# Antibody Fv design against CheW from Natrialbaceae

Target, CheW: MSTTKQTTDDLRTNVLEFALGENRYCVDIGYIAEIVDTADLTAVPNTADHVEGVMDLRGETTKIVNLRKIFGEDDGETLGSRIIVFKRKQDSKERIGWLADEVNQVREIQLQEVDTSVEGDGIAGVIRRDDDFVLWINPTDVRV

Starting heavy and light chains, each numbered sequentially: VH: EVQLQQSGAELVKAGASVKLSCPASGLTVILTRSHWVKQRPEQGLEWIGRIKMYKGTTKFDPKFQGKATITADTSSNTAYLQLSSLTSEDTAVYYCARTWSIFSTYWGQGTTLTVSS VL: DIQMTQSSSSFSVSLGDRVTITCKATEDIKKSVAWYQQKPGSAPRLLISGASTLETGVPSRFSGSGSGKDYTLSITSLQTEDVATYYCQQNRKGPWTFGGGTKLEIK

Predicted starting complex, target first:
Amino acid sequence: MSTTKQTTDDLRTNVLEFALGENRYCVDIGYIAEIVDTADLTAVPNTADHVEGVMDLRGETTKIVNLRKIFGEDDGETLGSRIIVFKRKQDSKERIGWLADEVNQVREIQLQEVDTSVEGDGIAGVIRRDDDFVLWINPTDVRV
Amino acid sequence: EVQLQQSGAELVKAGASVKLSCPASGLTVILTRSHWVKQRPEQGLEWIGRIKMYKGTTKFDPKFQGKATITADTSSNTAYLQLSSLTSEDTAVYYCARTWSIFSTYWGQGTTLTVSS
Amino acid sequence: DIQMTQSSSSFSVSLGDRVTITCKATEDIKKSVAWYQQKPGSAPRLLISGASTLETGVPSRFSGSGSGKDYTLSITSLQTEDVATYYCQQNRKGPWTFGGGTKLEIK
Repeated sequence: MSTTKQTTDDLRTNVLEFALGENRYCVDIGYIAEIVDTADLTAVPNTADHVEGVMDLRGETTKIVNLRKIFGEDDGETLGSRIIVFKRKQDSKERIGWLADEVNQVREIQLQEVDTSVEGDGIAGVIRRDDDFVLWINPTDVRV
Repeated sequence: EVQLQQSGAELVKAGASVKLSCPASGLTVILTRSHWVKQRPEQGLEWIGRIKMYKGTTKFDPKFQGKATITADTSSNTAYLQLSSLTSEDTAVYYCARTWSIFSTYWGQGTTLTVSS
Repeated sequence: DIQMTQSSSSFSVSLGDRVTITCKATEDIKKSVAWYQQKPGSAPRLLISGASTLETGVPSRFSGSGSGKDYTLSITSLQTEDVATYYCQQNRKGPWTFGGGTKLEIK
């Protein structure tokens, strides 16, 4: 009897690590279109507090979201220095970018090192380091 | 499934202290905050304060400073509210709530505290 | 501190009614408003976050709107299960503050 065996210990993916305040996050690089420096944003009246504005990137309007404001109280005082721009969702007419304080590095993770037992909007899992945690986010599941 | 199961009702004499607990399951301590909210009989909701579950940092409404202490135990995923120098004004239902983002808030069932003279 | 004011403490309503509950903040809260339903003996239940985002499992007869300082919760075609007290809450700045509540009562 043969069954198709699929285990997570052989699966790997590349993630981009970034920082918001003292906390570390990552996202699968497959979602990322580009990373740019934070520049002048055009404010849009009557938008939610976490929408900092829009910018034009190569003819596409990109909505810039401040993830610190979505995830609770703001411990920082300035806009992050980088924007992670995501690939447009299928048939969506707008792109989304996230402000980040730092964009660190791409690294490979093995899926067996990810703790997926927790739930939350946009949380794909938690990756433990010696003294620290990296929160793995699925950007398609984060409400904006 | 996220569950916050608060400790049971308390009857405590004026002048004493009490510590209420709010263990949670189905949520990470990382990036979540526990909030405590007071509701006196026939009155509205008053935010007491919150703790960042992993970092342990707190914020309080000024009216509860000196009255309330909020702590967290990350290993048990439990937030605590301690109230000191109890008076009849502290008789209320106390709710805990856990937040992940501005879009996600989970509430416990409430703990009734009665302060007797 | 940001104060939240609900102008009516109660409404007498009939089943099927359209009900509108208003909430005013003392400063611009940029849609950082949640609406809660609370029935006697129960914890508050989140209905609306971000001024207009309907929480999963909340019937579509509930809706929220507003901007700046002025926000509303609307219930169309009121049903028996909607009889409760409704609170607005701002979460733009700590401390969180709640409106005084609006209780719906059946005529």

All structures and binding outcomes here are computed, and none has been measured.

## Step 1: heavy R33→S and K52→N

Predicted affinity decreases. In CDR-H1, R33 hydrogen-bonds to the backbone of target F71 and rests against G72, whereas the short serine holds no steady contact. Position 52, in CDR-H2, only grazes the target with either side chain. Lost reach at 33 is a plausible cause, though the mutations are not tested separately. The starting design remains the baseline.

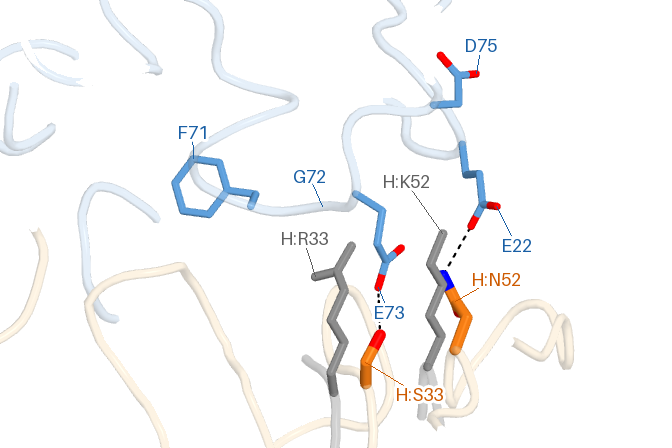
Heavy R33→S and K52→N near target E22, F71, G72 and D75, with old side chains gray, new ones orange and target residues blue. These views use one predicted model apiece and draw its polar contacts as dashes; the text goes by what most predictions agree on, which may be fewer bonds.

## Step 2: heavy I30→V

The modelled interaction holds steady. This CDR-H1 residue lies on hydrophobic target strands, touching V126 and F133 as isoleucine, and F133 and L135 as valine. The smaller side chain seems to trade one nonpolar neighbor for another. The baseline keeps I30.

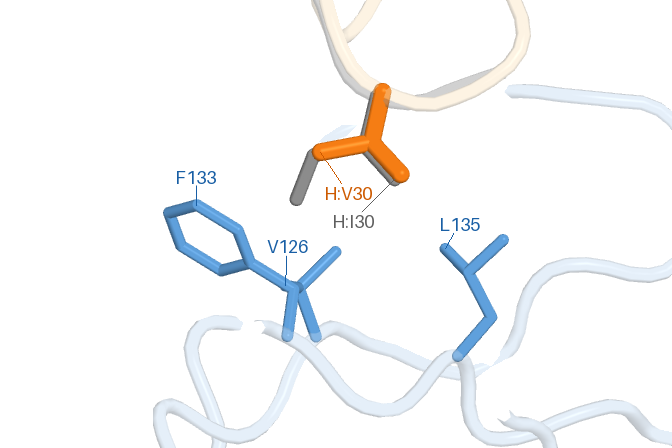
Heavy I30→V beside target V126, F133 and L135.

## Step 3: heavy R50→N and I102→S

This pair brings a large decrease in predicted affinity and is dropped. Heavy position 50 has no steady target contact before or after. In CDR-H3, S102 keeps the backbone hydrogen bond with target I70 and adds one to the K69 backbone, but loses isoleucine's nonpolar contact with I70. Heavy R33 also lets go of target F71 and G72. The new polar bond may be poor compensation for lost packing, although an indirect effect of N50 is possible.

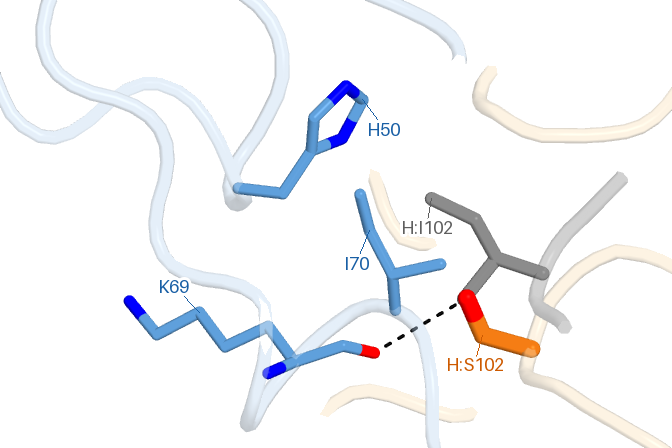
Heavy I102→S with target H50, K69 and I70.

## Step 4: heavy G26→Y and I30→W

The modelled interaction gets weaker, so neither CDR-H1 mutation is kept. Y26 forms a backbone hydrogen bond with target E119, which glycine only brushes, and W30 meets the same V126 and F133 as isoleucine. These contacts do not explain the decline. Added bulk or the loss of a flexible glycine might strain the loop.

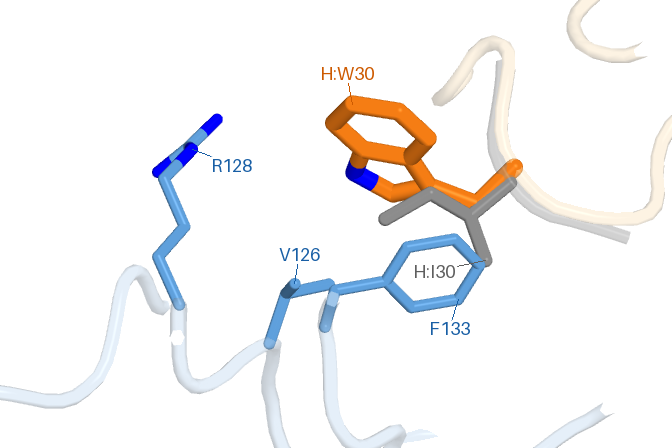
Heavy I30→W next to target V126, R128 and F133.

## Step 5: heavy I102→V and light R92→V

With both valines in place, predicted affinity decreases. Heavy V102 preserves the backbone bond and side-chain contact with target I70, though it offers less nonpolar surface. In CDR-L3, V92 gives up arginine's salt bridge to target D49, while light K30 gains one to that aspartate. Since the charge pairing is replaced, a looser fit at 102 may contribute, but the pair leaves this unresolved. The baseline stands.

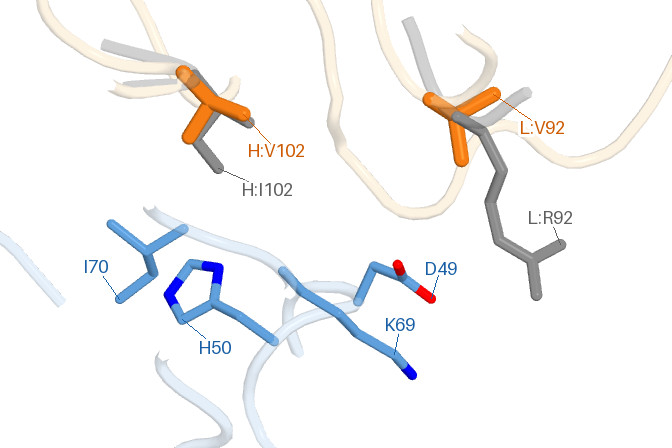
Heavy I102→V and light R92→V with target D49, H50, K69 and I70.

## Step 6: heavy R33→K and K55→R

Predicted affinity increases, and this design becomes the baseline. K33 reproduces arginine's contacts with target F71 and G72. In CDR-H2, K55 simply leans on target E22, whereas R55 also hydrogen-bonds to the E22 backbone and N23 and forms a salt bridge with D132. Arginine's broad guanidinium group can serve several acceptors at once, making it the likelier source of the gain, though it is not isolated. Heavy R50 also picks up a salt bridge to target D74.

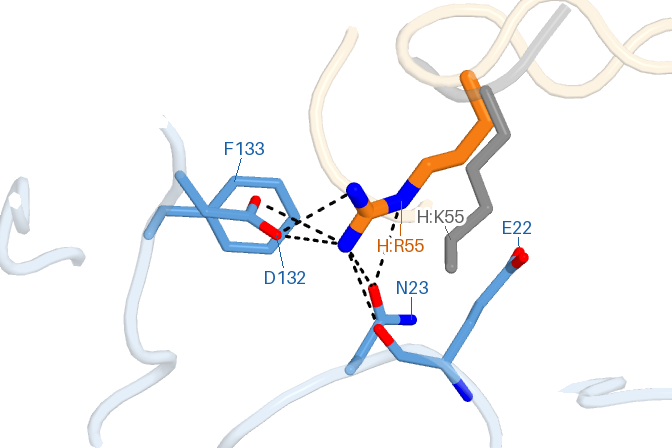
Heavy K55→R among target E22, N23, D132 and F133.

## Step 7: heavy Y54→W

There is no appreciable change in predicted affinity. Either aromatic side chain at this CDR-H2 position sits against target F133, and the larger ring finds no new partner. Y54 stays in the baseline.

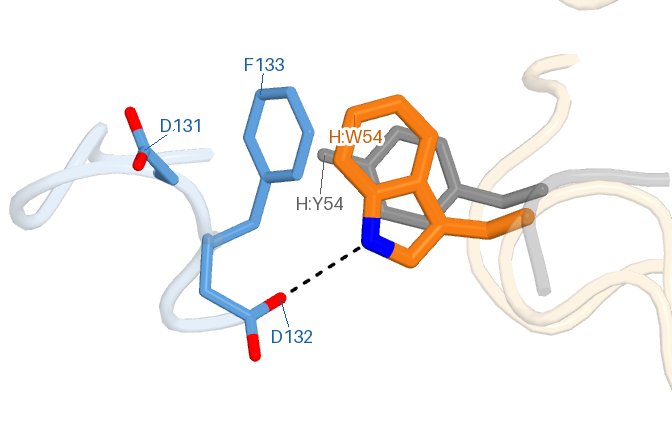
Heavy Y54→W beside target D131, D132 and F133.

## Step 8: heavy L31→I and F103→W

The modelled interaction gets stronger, and both mutations enter the baseline. In CDR-H1, I31 retains leucine's contact with target L135 but loses F71. In CDR-H3, F103 touches target R143 and hydrogen-bonds to it through the backbone. W103 lacks that bond but spreads across H50, I70, D121 and R143. The broader indole surface could account for the gain, although the two mutations arrive together.

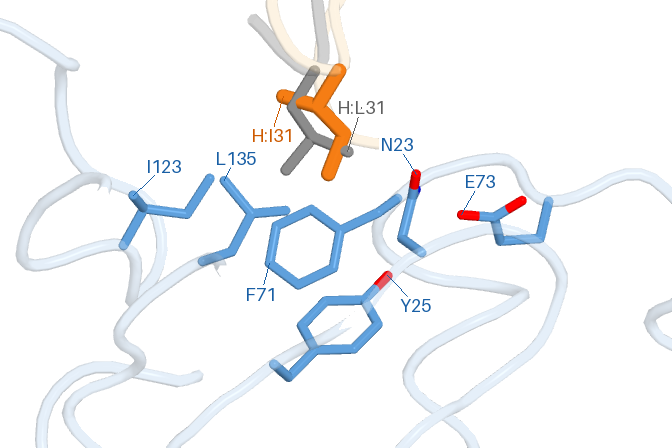
Heavy L31→I with target N23, Y25, F71, I123 and L135.

## Step 9: heavy R50→K and light T53→E

Predicted affinity is essentially unchanged. Heavy K50 loses arginine's salt bridge to target D74, while E53 in CDR-L2 turns a glancing contact with target R143 into a salt bridge. The effects may cancel, or both charge pairs may be worth little. Neither mutation is carried forward.

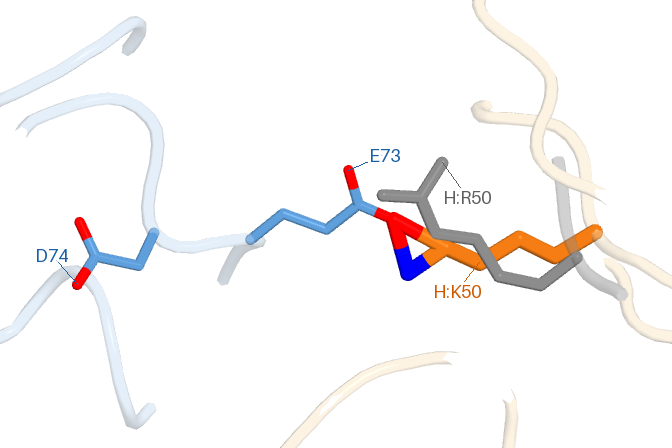
Heavy R50→K near target E73 and D74.

## Step 10: heavy I31→L and S104→R

The modelled interaction stays about as strong, and the baseline is retained. Leucine at 31 reaches target F71 and I123 as well as L135. In CDR-H3, R104 replaces serine's hydrogen bond to target D121 with a salt bridge and closer packing. The richer contacts bring no net benefit. Restoring leucine without an evident cost also points to W103 as the useful part of step 8, though R104 clouds the comparison.

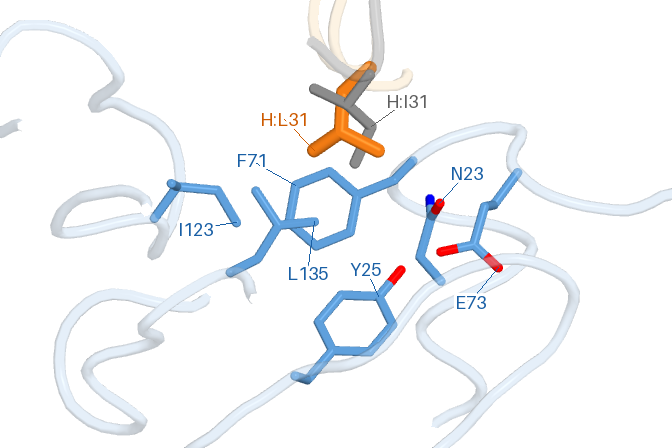
Heavy I31→L with target N23, Y25, F71, I123 and L135.

## Step 11: heavy S34→A

Predicted affinity stays level. Neither side chain at this CDR-H1 position makes steady contact with the target, so the hydroxyl appears dispensable. Light S67, in the framework, comes to touch target N46 without a noticeable benefit. The baseline keeps heavy S34.

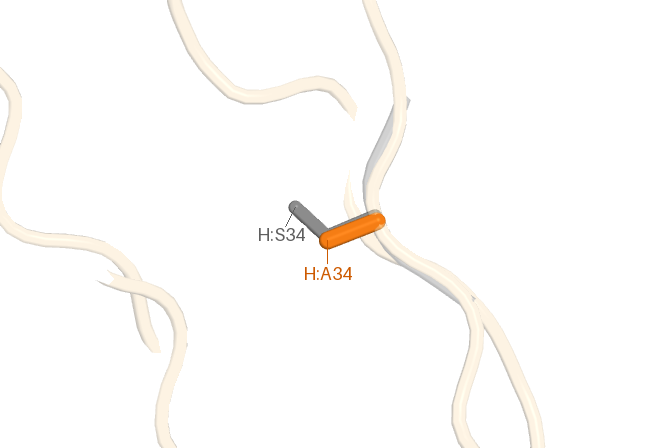
Heavy S34→A, with no target residue near enough to be shown.

## Step 12: heavy W100→I

This single mutation increases predicted affinity and joins the baseline. In CDR-H3, tryptophan lies along target E119, G120, D121 and I123, while isoleucine touches only G120 and D121. Heavy W103 shifts too, leaving target I70 and D121 and hydrogen-bonding to the R143 backbone, and light T53 settles against R143. A compact side chain may fit this target loop more easily and let neighboring residues seat better, despite its smaller footprint.

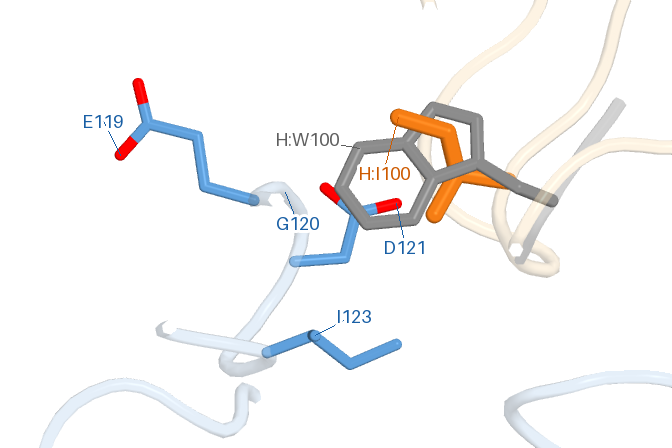
Heavy W100→I against target E119, G120, D121 and I123.

## Step 13: heavy R55→Q and light S32→F

The result is a decrease in predicted affinity. Neutral, shorter Q55 only skims the target, losing arginine's hydrogen bonds to E22 and N23 and its salt bridge to D132. In CDR-L1, F32 presses against target D49 and K69, where serine scarcely reaches D49. Losing the arginine network is a likely cause, consistent with step 6, but an aromatic ring among charged residues may also cost something. Both mutations are discarded.

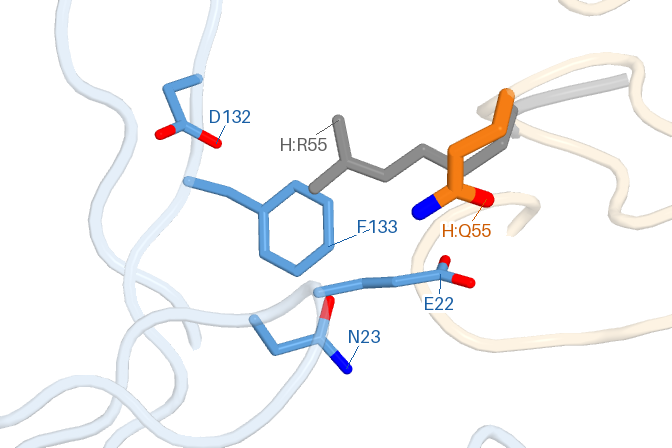
Heavy R55→Q with target E22, N23, D132 and F133.

## Step 14: heavy I102→F and light S32→L

The modelled interaction gets much weaker, leaving the baseline in place. Heavy F102 keeps isoleucine's contacts with target I70 and adds H50, and light L32 now rests on target D49. Elsewhere, heavy I31 loses target V118 and I123, and heavy I100 loses D121. The bulkier pair may wedge the interface out of position. Every design that replaces heavy I102 or light S32 has lower predicted affinity, but each carries a second mutation.

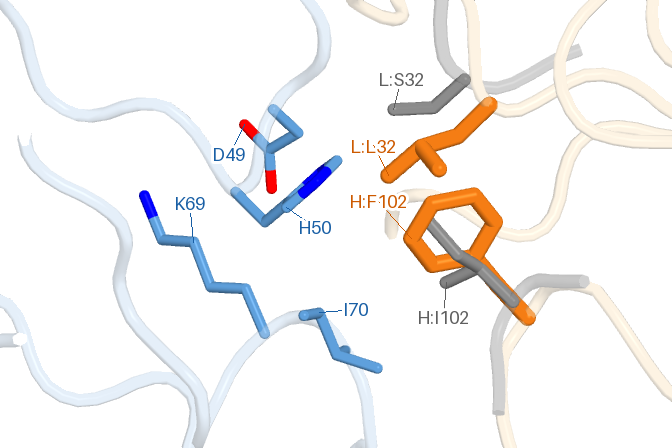
Heavy I102→F and light S32→L with target D49, H50, K69 and I70.

## Step 15: light R92→Y

Predicted affinity hardly moves. Tyrosine still lies against target D49 but cannot form arginine's salt bridge. That charge pair therefore seems optional, at least when a large side chain keeps the contact. This adds some suspicion to heavy V102 in step 5, although light V92 also gives up the packing. R92 is retained.

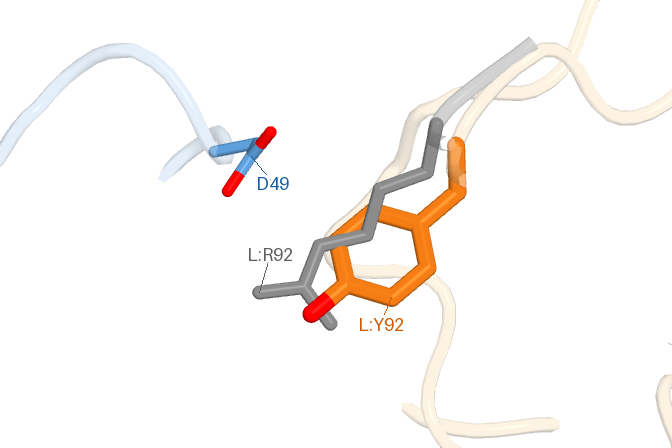
Light R92→Y beside target D49.

## Step 16: light T53→S

The modelled interaction is much the same. Threonine lies against target R143, whereas serine hydrogen-bonds to it, apparently an even exchange. The baseline keeps T53.

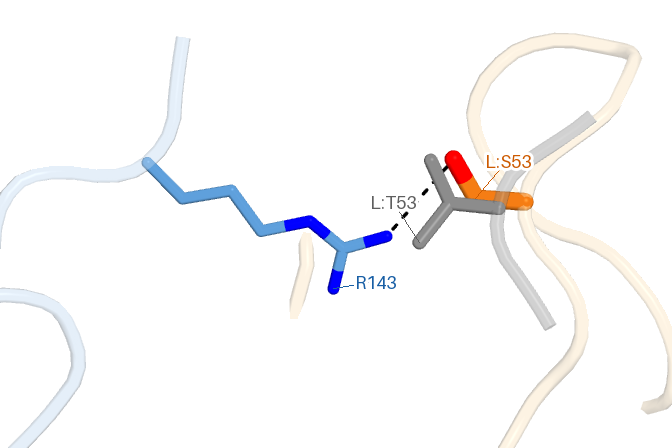
Light T53→S beside target R143.

## The final design

The best design is the baseline from step 12, carrying heavy L31→I, R33→K, K55→R, W100→I and F103→W with the original light chain. Its predicted affinity is far higher than the starting design's, and its interface is modelled with confidence.

Final sequences: VH: EVQLQQSGAELVKAGASVKLSCPASGLTVIITKSHWVKQRPEQGLEWIGRIKMYRGTTKFDPKFQGKATITADTSSNTAYLQLSSLTSEDTAVYYCARTISIWSTYWGQGTTLTVSS VL: DIQMTQSSSSFSVSLGDRVTITCKATEDIKKSVAWYQQKPGSAPRLLISGASTLETGVPSRFSGSGSGKDYTLSITSLQTEDVATYYCQQNRKGPWTFGGGTKLEIK

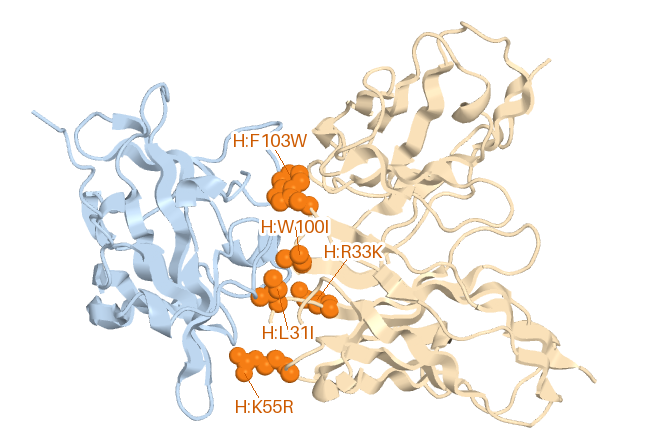
The final complex, with the target pale blue, the binder pale orange and side chains that differ from the start as orange spheres.

## What the predictions favor against CheW

The predictions favor a heavy-chain interface built on well-fitted nonpolar side chains. Medium aliphatic residues at heavy 30 and 31 cover the hydrophobic patch around target V118, I123, F133 and L135, with an aromatic at heavy 54 beside F133. In CDR-H3, isoleucine at 100 against target G120 and D121 is the only gain traced to a single mutation. Isoleucine also appears best at heavy 102, against target I70, and tryptophan at heavy 103, by H50 and R143.

The favored polar anchors are arginine at heavy 55, engaging target E22, N23 and D132, and a long basic residue at heavy 33, reaching the F71 backbone. Heavy S101 and S104 supply hydrogen bonds to target D121. Light K30, K31 and R92 hold the target loop from N46 to D49, and light 92 and 53 tolerate some variation.

The models suggest avoiding shorter, uncharged residues at heavy 33 and 55, replacements for heavy I102, bulky hydrophobics at light 32, and combined aromatics at heavy 26 and 30, though all these cautions rest on paired mutations. Extra contacts or salt bridges alone do not reliably increase predicted affinity, and side-chain fit appears to matter more.